User: Which surface of the Pseudomonadaceae flagellar protein FliT does this 90-residue minibinder cover?

Target: MSQTMLKQIEETREALVSAFESQDWEAVGRLDLQCREQVNVAMLDCGDIEEGLRAQLEALIEVYRQLTESCARQRDEVAAELSQIVRASQGAKVYQLFG

Starting binder: MDREEILRLQLELVARYYVLYKPAGVTDPDGGAELEEALVDALADLRRAEGDDSDASEVVDAFMARWPDSDFDPIDAEEWREILRRALER

This is the structural model for those sequences.
Amino acid sequence: MSQTMLKQIEETREALVSAFESQDWEAVGRLDLQCREQVNVAMLDCGDIEEGLRAQLEALIEVYRQLTESCARQRDEVAAELSQIVRASQGAKVYQLFG
Amino acid sequence: MDREEILRLQLELVARYYVLYKPAGVTDPDGGAELEEALVDALADLRRAEGDDSDASEVVDAFMARWPDSDFDPIDAEEWREILRRALER
């Protein structure tokens, strides 16, 4: 069971990276929620897997660091383009795409 | 044993979820309230593991000091005080 939980977290992390690279923000949101649930379950019974869980948490933190930085950069680029469009027309649903 | 360290990593991970969605104005219909609750729970769990006498404010301050200046601002101090207050009630 405990090794299965670590494998699930690893697979979810890999899927999250893949969704991010494809700019599939809906999938990023779903996988984020899935990842939080899997980590919560692992935290309840982590005695024999503490080193493995630590490694997965550190890897996840780095993924989310990169995701946050990339979203900020992409948001700034979209906001600059969108501000020109908003002056001429109604604005797009930029924030909902990241939700 | 490194239970306290694992709880600190969990707190950092949840805070990074929160920074991604809450301060940037991104709203996950299922995630906004759940992310705040998850942050409150993670802080409460860490404080409980450190003992009842631990100063949760010092834990938050130490955590915030590790948060570098980034493209996203950290959770502001007013929000941290509210989250801390809720964690103390748990």

Expert: It covers a helical face where the target's M43, L57, L60, I61 and Y64 offer hydrophobic surface, bordered by charged R36, R54 and E58. The binder's first helix makes most of the contacts. Every structure and binding effect here is computed, with nothing measured in a laboratory.

User: What does the binder mutation Y to Q at position 17 do?

Expert: Predicted binding is much stronger, and this becomes the baseline. Like tyrosine, glutamine lies against target R36 and Y64, but the binder shifts, bringing its A24 to target A79 and its D28 to target R87. The smaller side chain may permit better seating.

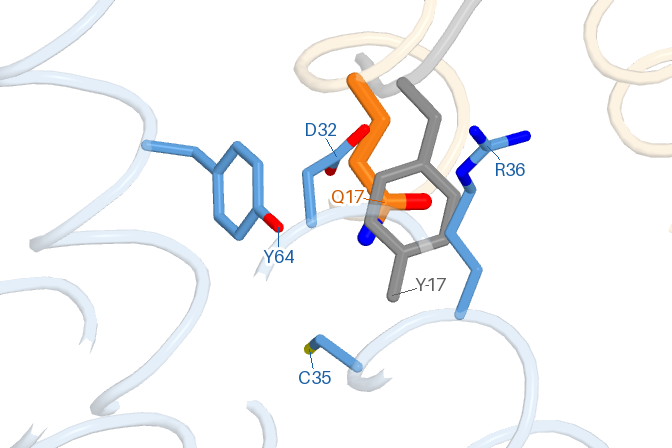
Y to Q at position 17 near target R36 and Y64, with the old side chain gray, the new orange and target residues blue. In every panel, a dashed line is a polar contact in that particular model; only those that persist from model to model count as bonds in the text.

User: What about I to L at position 6 with A to L at position 77?

Expert: The pair outperforms the baseline in silico and is kept. Binder L6 retains target M43, E50 and R54 and adds L53, while position 77 makes no lasting contact. Binder Q10 and Q17 gain hydrogen bonds to target N40 and R36, though some packing is lost elsewhere. Neither mutation can be credited alone.

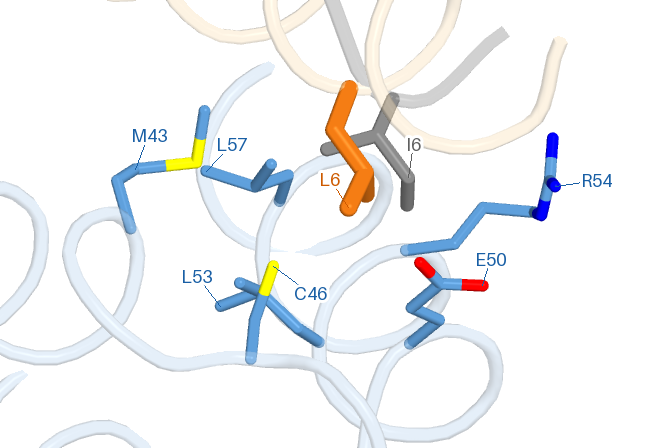
I to L at position 6 among target M43, E50, L53 and R54.

User: And E to L at position 12 with Q to N at position 17?

Expert: They are predicted to be severely damaging, so the baseline stays. Binder E12 rests on target I61 and Q17 hydrogen-bonds to target R36, but the variant cannot be placed reliably. Asparagine may be too short for that bond, though either mutation could be responsible.

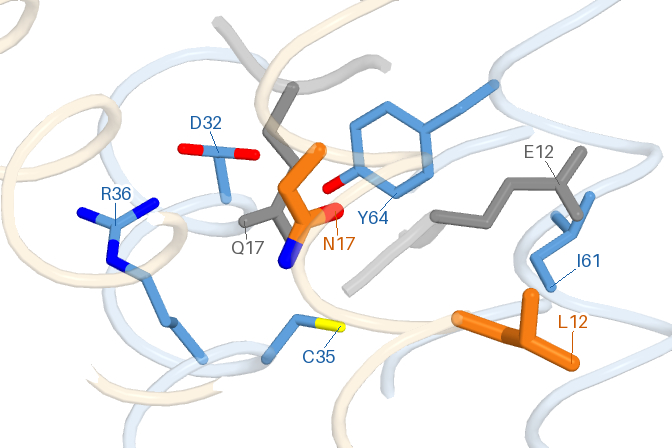
Q to N at position 17 and E to L at position 12, overlaid on the earlier pose, near target R36, I61 and Y64.

User: How do P to W at position 23 and E to D at position 34 fare?

Expert: Predicted binding is about the same, and neither is kept. Proline only grazes target A79, whereas tryptophan covers target T68, C71, A72 and R75. In the binder's second helix, position 34 loses its faint contact with target L33. The extra packing brings no evident net gain.

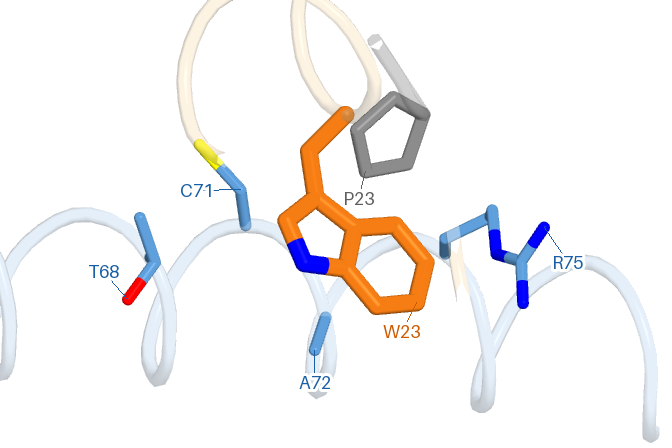
P to W at position 23 beside target T68, C71, A72 and R75.

User: What happens with L to Q at position 7 and L to A at position 35?

Expert: These are expected to hurt and are dropped. Binder position 7 still meets target M43, now with a polar group, and alanine at 35 scarcely reaches target R36, which leucine lies against. Either loss of hydrophobic surface could matter.

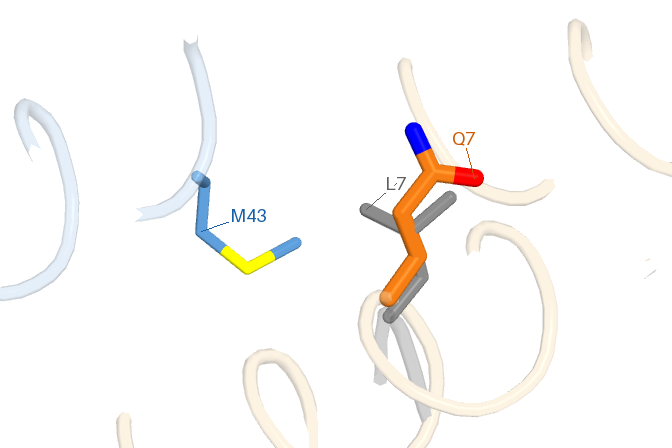
L to Q at position 7 beside target M43.

User: What about P to V at position 23 with W to Y at position 67?

Expert: Predicted binding is stronger, and both enter the baseline. Valine settles against target T68, C71 and A72, while binder position 67 has no stable target contact before or after. A compact hydrophobic group plausibly suits this patch, but its effect is not isolated.

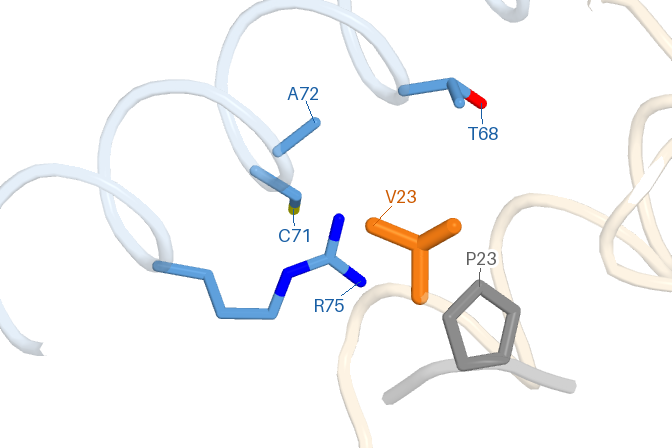
P to V at position 23 near target T68, C71 and A72.

User: And L to Y at position 20 with G to A at position 31?

Expert: The combination is predicted to be advantageous and is carried forward. Tyrosine keeps leucine's contacts with target Y64 and L67 and extends to target F20, V28 and C71, probably filling this hydrophobic region better. Binder A31 makes no persistent contact but could steady the second helix, whose E34 now lies against target L33 and R36. Both may contribute.

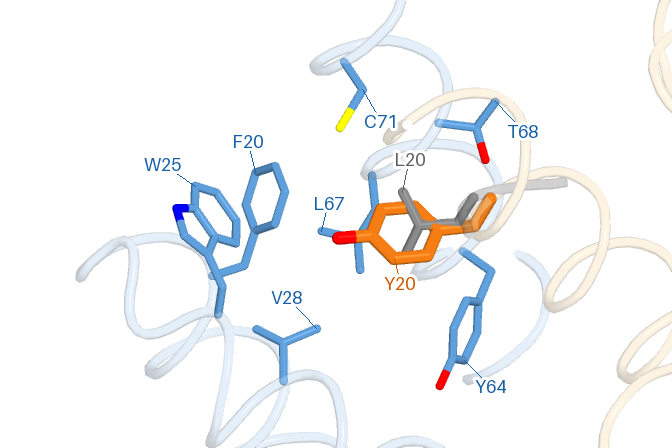
L to Y at position 20 among target F20, V28, Y64, L67 and C71.

User: What does R to T at position 16 do?

Expert: It underperforms in silico and is set aside. Arginine only brushes target I61, Y64, R65 and T68, while threonine sits closer against Y64 and R65. However, binder Y20 loses target F20 and C71, so the cost may arise further along the helix.

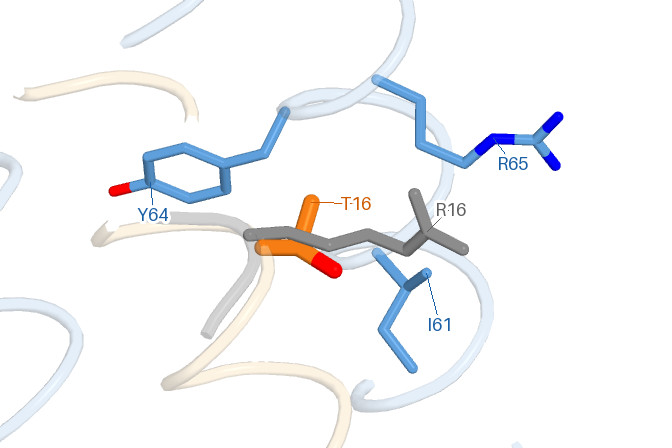
R to T at position 16 near target I61, Y64 and R65.

User: How about R to Y at position 3?

Expert: It is predicted to be tolerated, without a gain, so the baseline stands. Arginine's hydrogen bond to the backbone of target M43 gives way to ring packing on target M43 and C46, apparently an even trade.

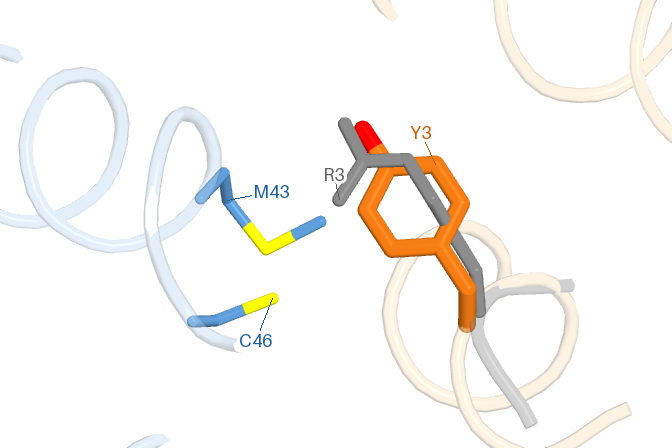
R to Y at position 3 beside target M43 and C46.

User: And Y to M at position 20 with K to D at position 22?

Expert: Predicted binding is weaker, and both are discarded. Methionine touches target Y64, L67 and T68 but gives up F20, V28 and C71. Binder D22 gains a backbone hydrogen bond to target R75. Losing the ring's reach is a plausible cause, though unseparated from the second mutation.

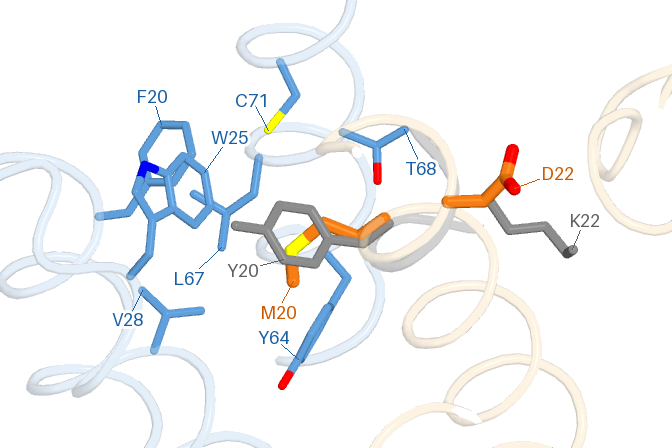
Y to M at position 20 and K to D at position 22, with target F20, V28, Y64 and C71.

User: What follows from Q to I at position 10 and L to M at position 13?

Expert: They underperform badly in silico, leaving the baseline unchanged. Isoleucine cannot make glutamine's hydrogen bond to target N40. Methionine leaves target I61 for C35, R36 and V39, and binder Y20 loses target F20 and Y64. Together they may unsettle the helix's fit.

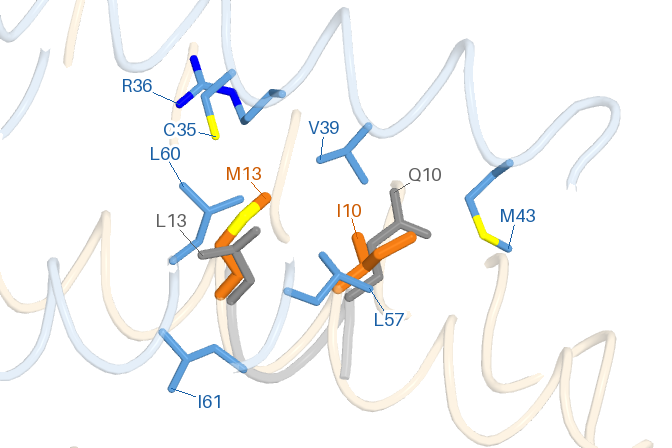
L to M at position 13 and Q to I at position 10 near target V39, M43, L60 and I61.

User: What about A to L at position 24?

Expert: That is expected to hurt, so alanine stays. Both side chains only skim target C71, with leucine also brushing target R75, while binder Y20 loses target F20. The added bulk may nudge the tyrosine out of place.

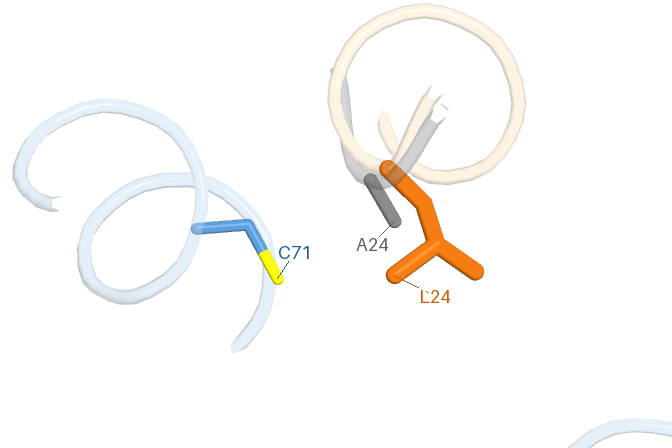
A to L at position 24 beside target C71.

User: And Q to R at position 10 with R to E at position 16?

Expert: Predicted binding is far weaker, and neither is retained. Binder R10 preserves the packing on target V39 and M43 and the hydrogen bond to N40, and binder E16 gains a salt bridge to target R65. These contacts do not explain the drop.

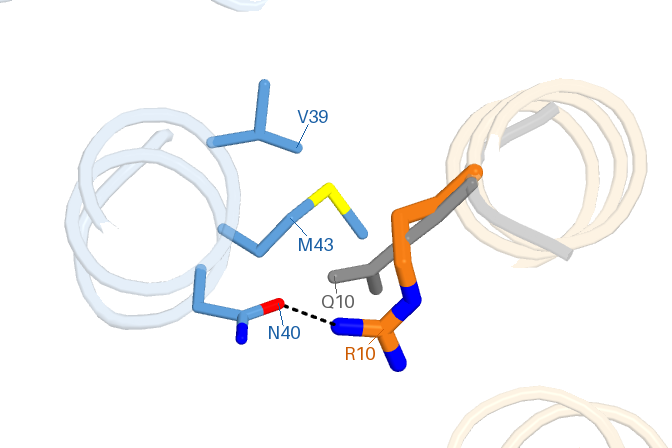
Q to R at position 10 near target V39, N40 and M43.

User: How do E to L at position 12 and R to Q at position 16 compare?

Expert: The pair is predicted to be damaging and is left out. Binder position 12 still rests on target I61, and 16 remains at the fringe of the interface. The contacts offer no explanation, though a stabilizing charge pair within the binder's helix could be lost.

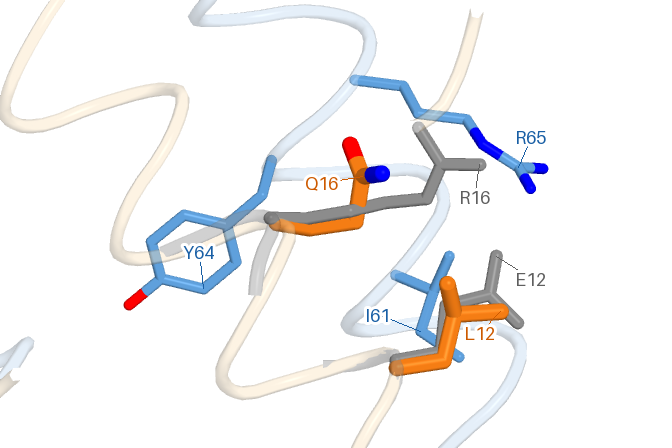
R to Q at position 16 and E to L at position 12 near target I61, Y64 and R65.

User: What does L to R at position 35 do?

Expert: It weakens predicted binding, so leucine remains. Arginine forms a salt bridge with target D32, but replaces leucine's packing on target R36 with a nearby like charge. Binder E34 also loses its packing there. Repulsion and lost packing probably outweigh the bridge.

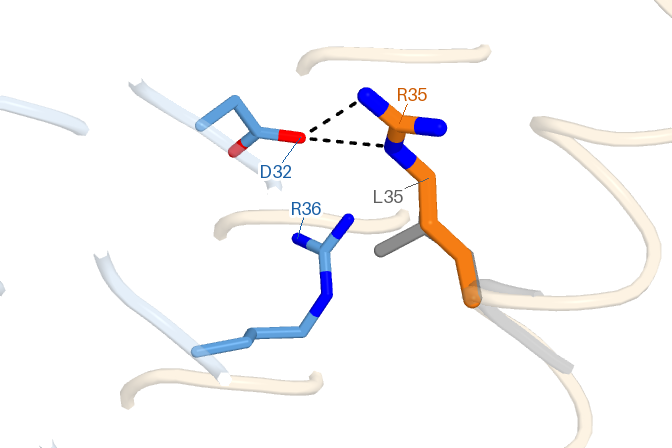
L to R at position 35 near target D32 and R36.

User: And L to F at position 13 with V to Q at position 19?

Expert: These are expected to hurt greatly and are not adopted. In the baseline, binder L13 nestles against target L60, I61 and Y64, while V19 hardly touches target T68. The variant has no dependable pose. Phenylalanine may be too bulky, but its part is uncertain.

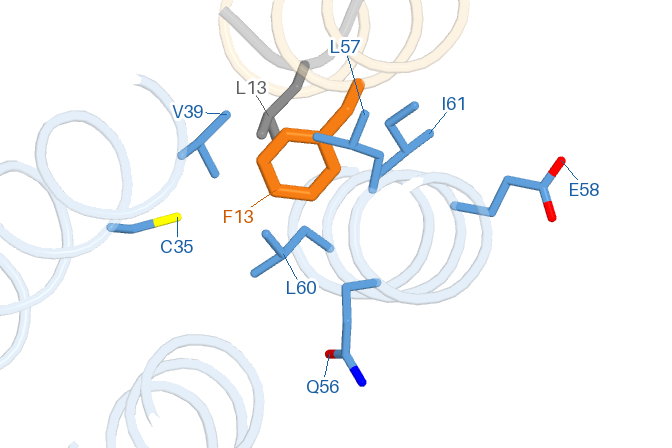
L to F at position 13, overlaid on the earlier pose, near target L57, L60 and I61.

User: What about L to I at position 13 with R to Y at position 16?

Expert: The variant underperforms by a wide margin in silico, and the baseline holds. Isoleucine adds target L57 and tyrosine lies against target I61, Y64 and R65. Yet binder Y20 loses target F20 and Y64, and binder V23 loses its backbone hydrogen bond to target R75, suggesting a displaced helix.

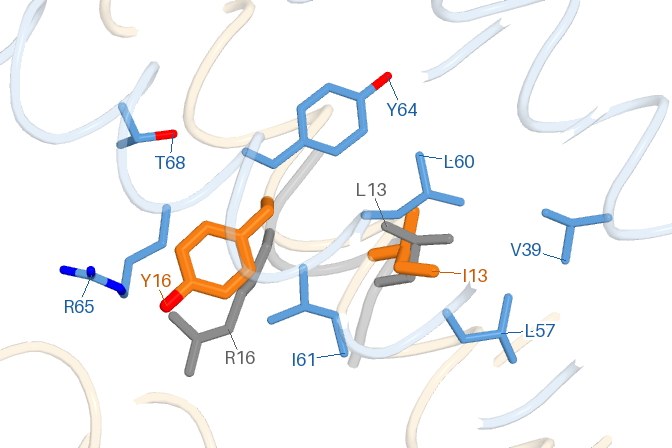
L to I at position 13 and R to Y at position 16 near target L57, I61, Y64 and R65.

User: And L to M at position 6 with L to F at position 7?

Expert: Predicted binding is essentially unchanged, so the leucines stay. Binder position 6 still meets target M43, E50, L53 and R54, and 7 still meets M43. This patch seems to accept different hydrophobic shapes.

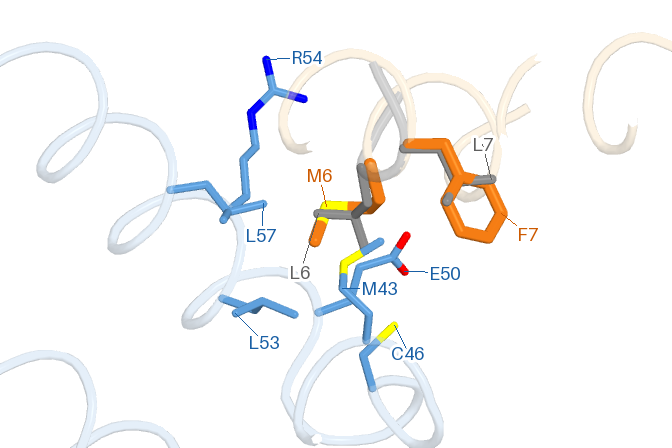
L to M at position 6 and L to F at position 7 near target M43, L53 and R54.

User: Which design is best overall?

Expert: The baseline from trial 7, with a confidently modelled interface and much stronger predicted binding than the start. It carries the new binder residues L6, Q17, Y20, V23, A31, Y67 and L77.

Final binder: MDREELLRLQLELVARQYVYYKVAGVTDPDAGAELEEALVDALADLRRAEGDDSDASEVVDAFMARYPDSDFDPIDLEEWREILRRALER

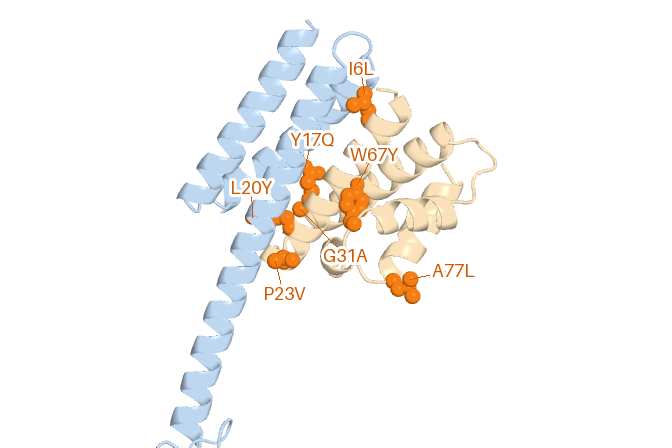
The final complex, with the target pale blue, the binder pale orange and side chains that differ from the start as orange spheres.

User: So what does this target want from a binder?

Expert: The predictions favor a helix with hydrophobic side chains at binder positions 6 and 7 over target M43, and leucines at 9 and 13 around target I61. Further along, they favor tyrosine at 20 reaching target F20 and V28, and valine at 23 against target C71. Glutamines at 10 and 17 supply hydrogen bonds to target N40 and R36, with 17 the best-isolated gain. The second helix supports this through binder E34 and L35 at target R36.

The predictions argue against bulk at binder position 24 and positive charge at 35. Every variant replacing binder Q10, E12, L13 or R16 also underperforms in silico, although among these only R16 is changed alone. A new contact or salt bridge is not sufficient, particularly when binder Y20 loses its reach.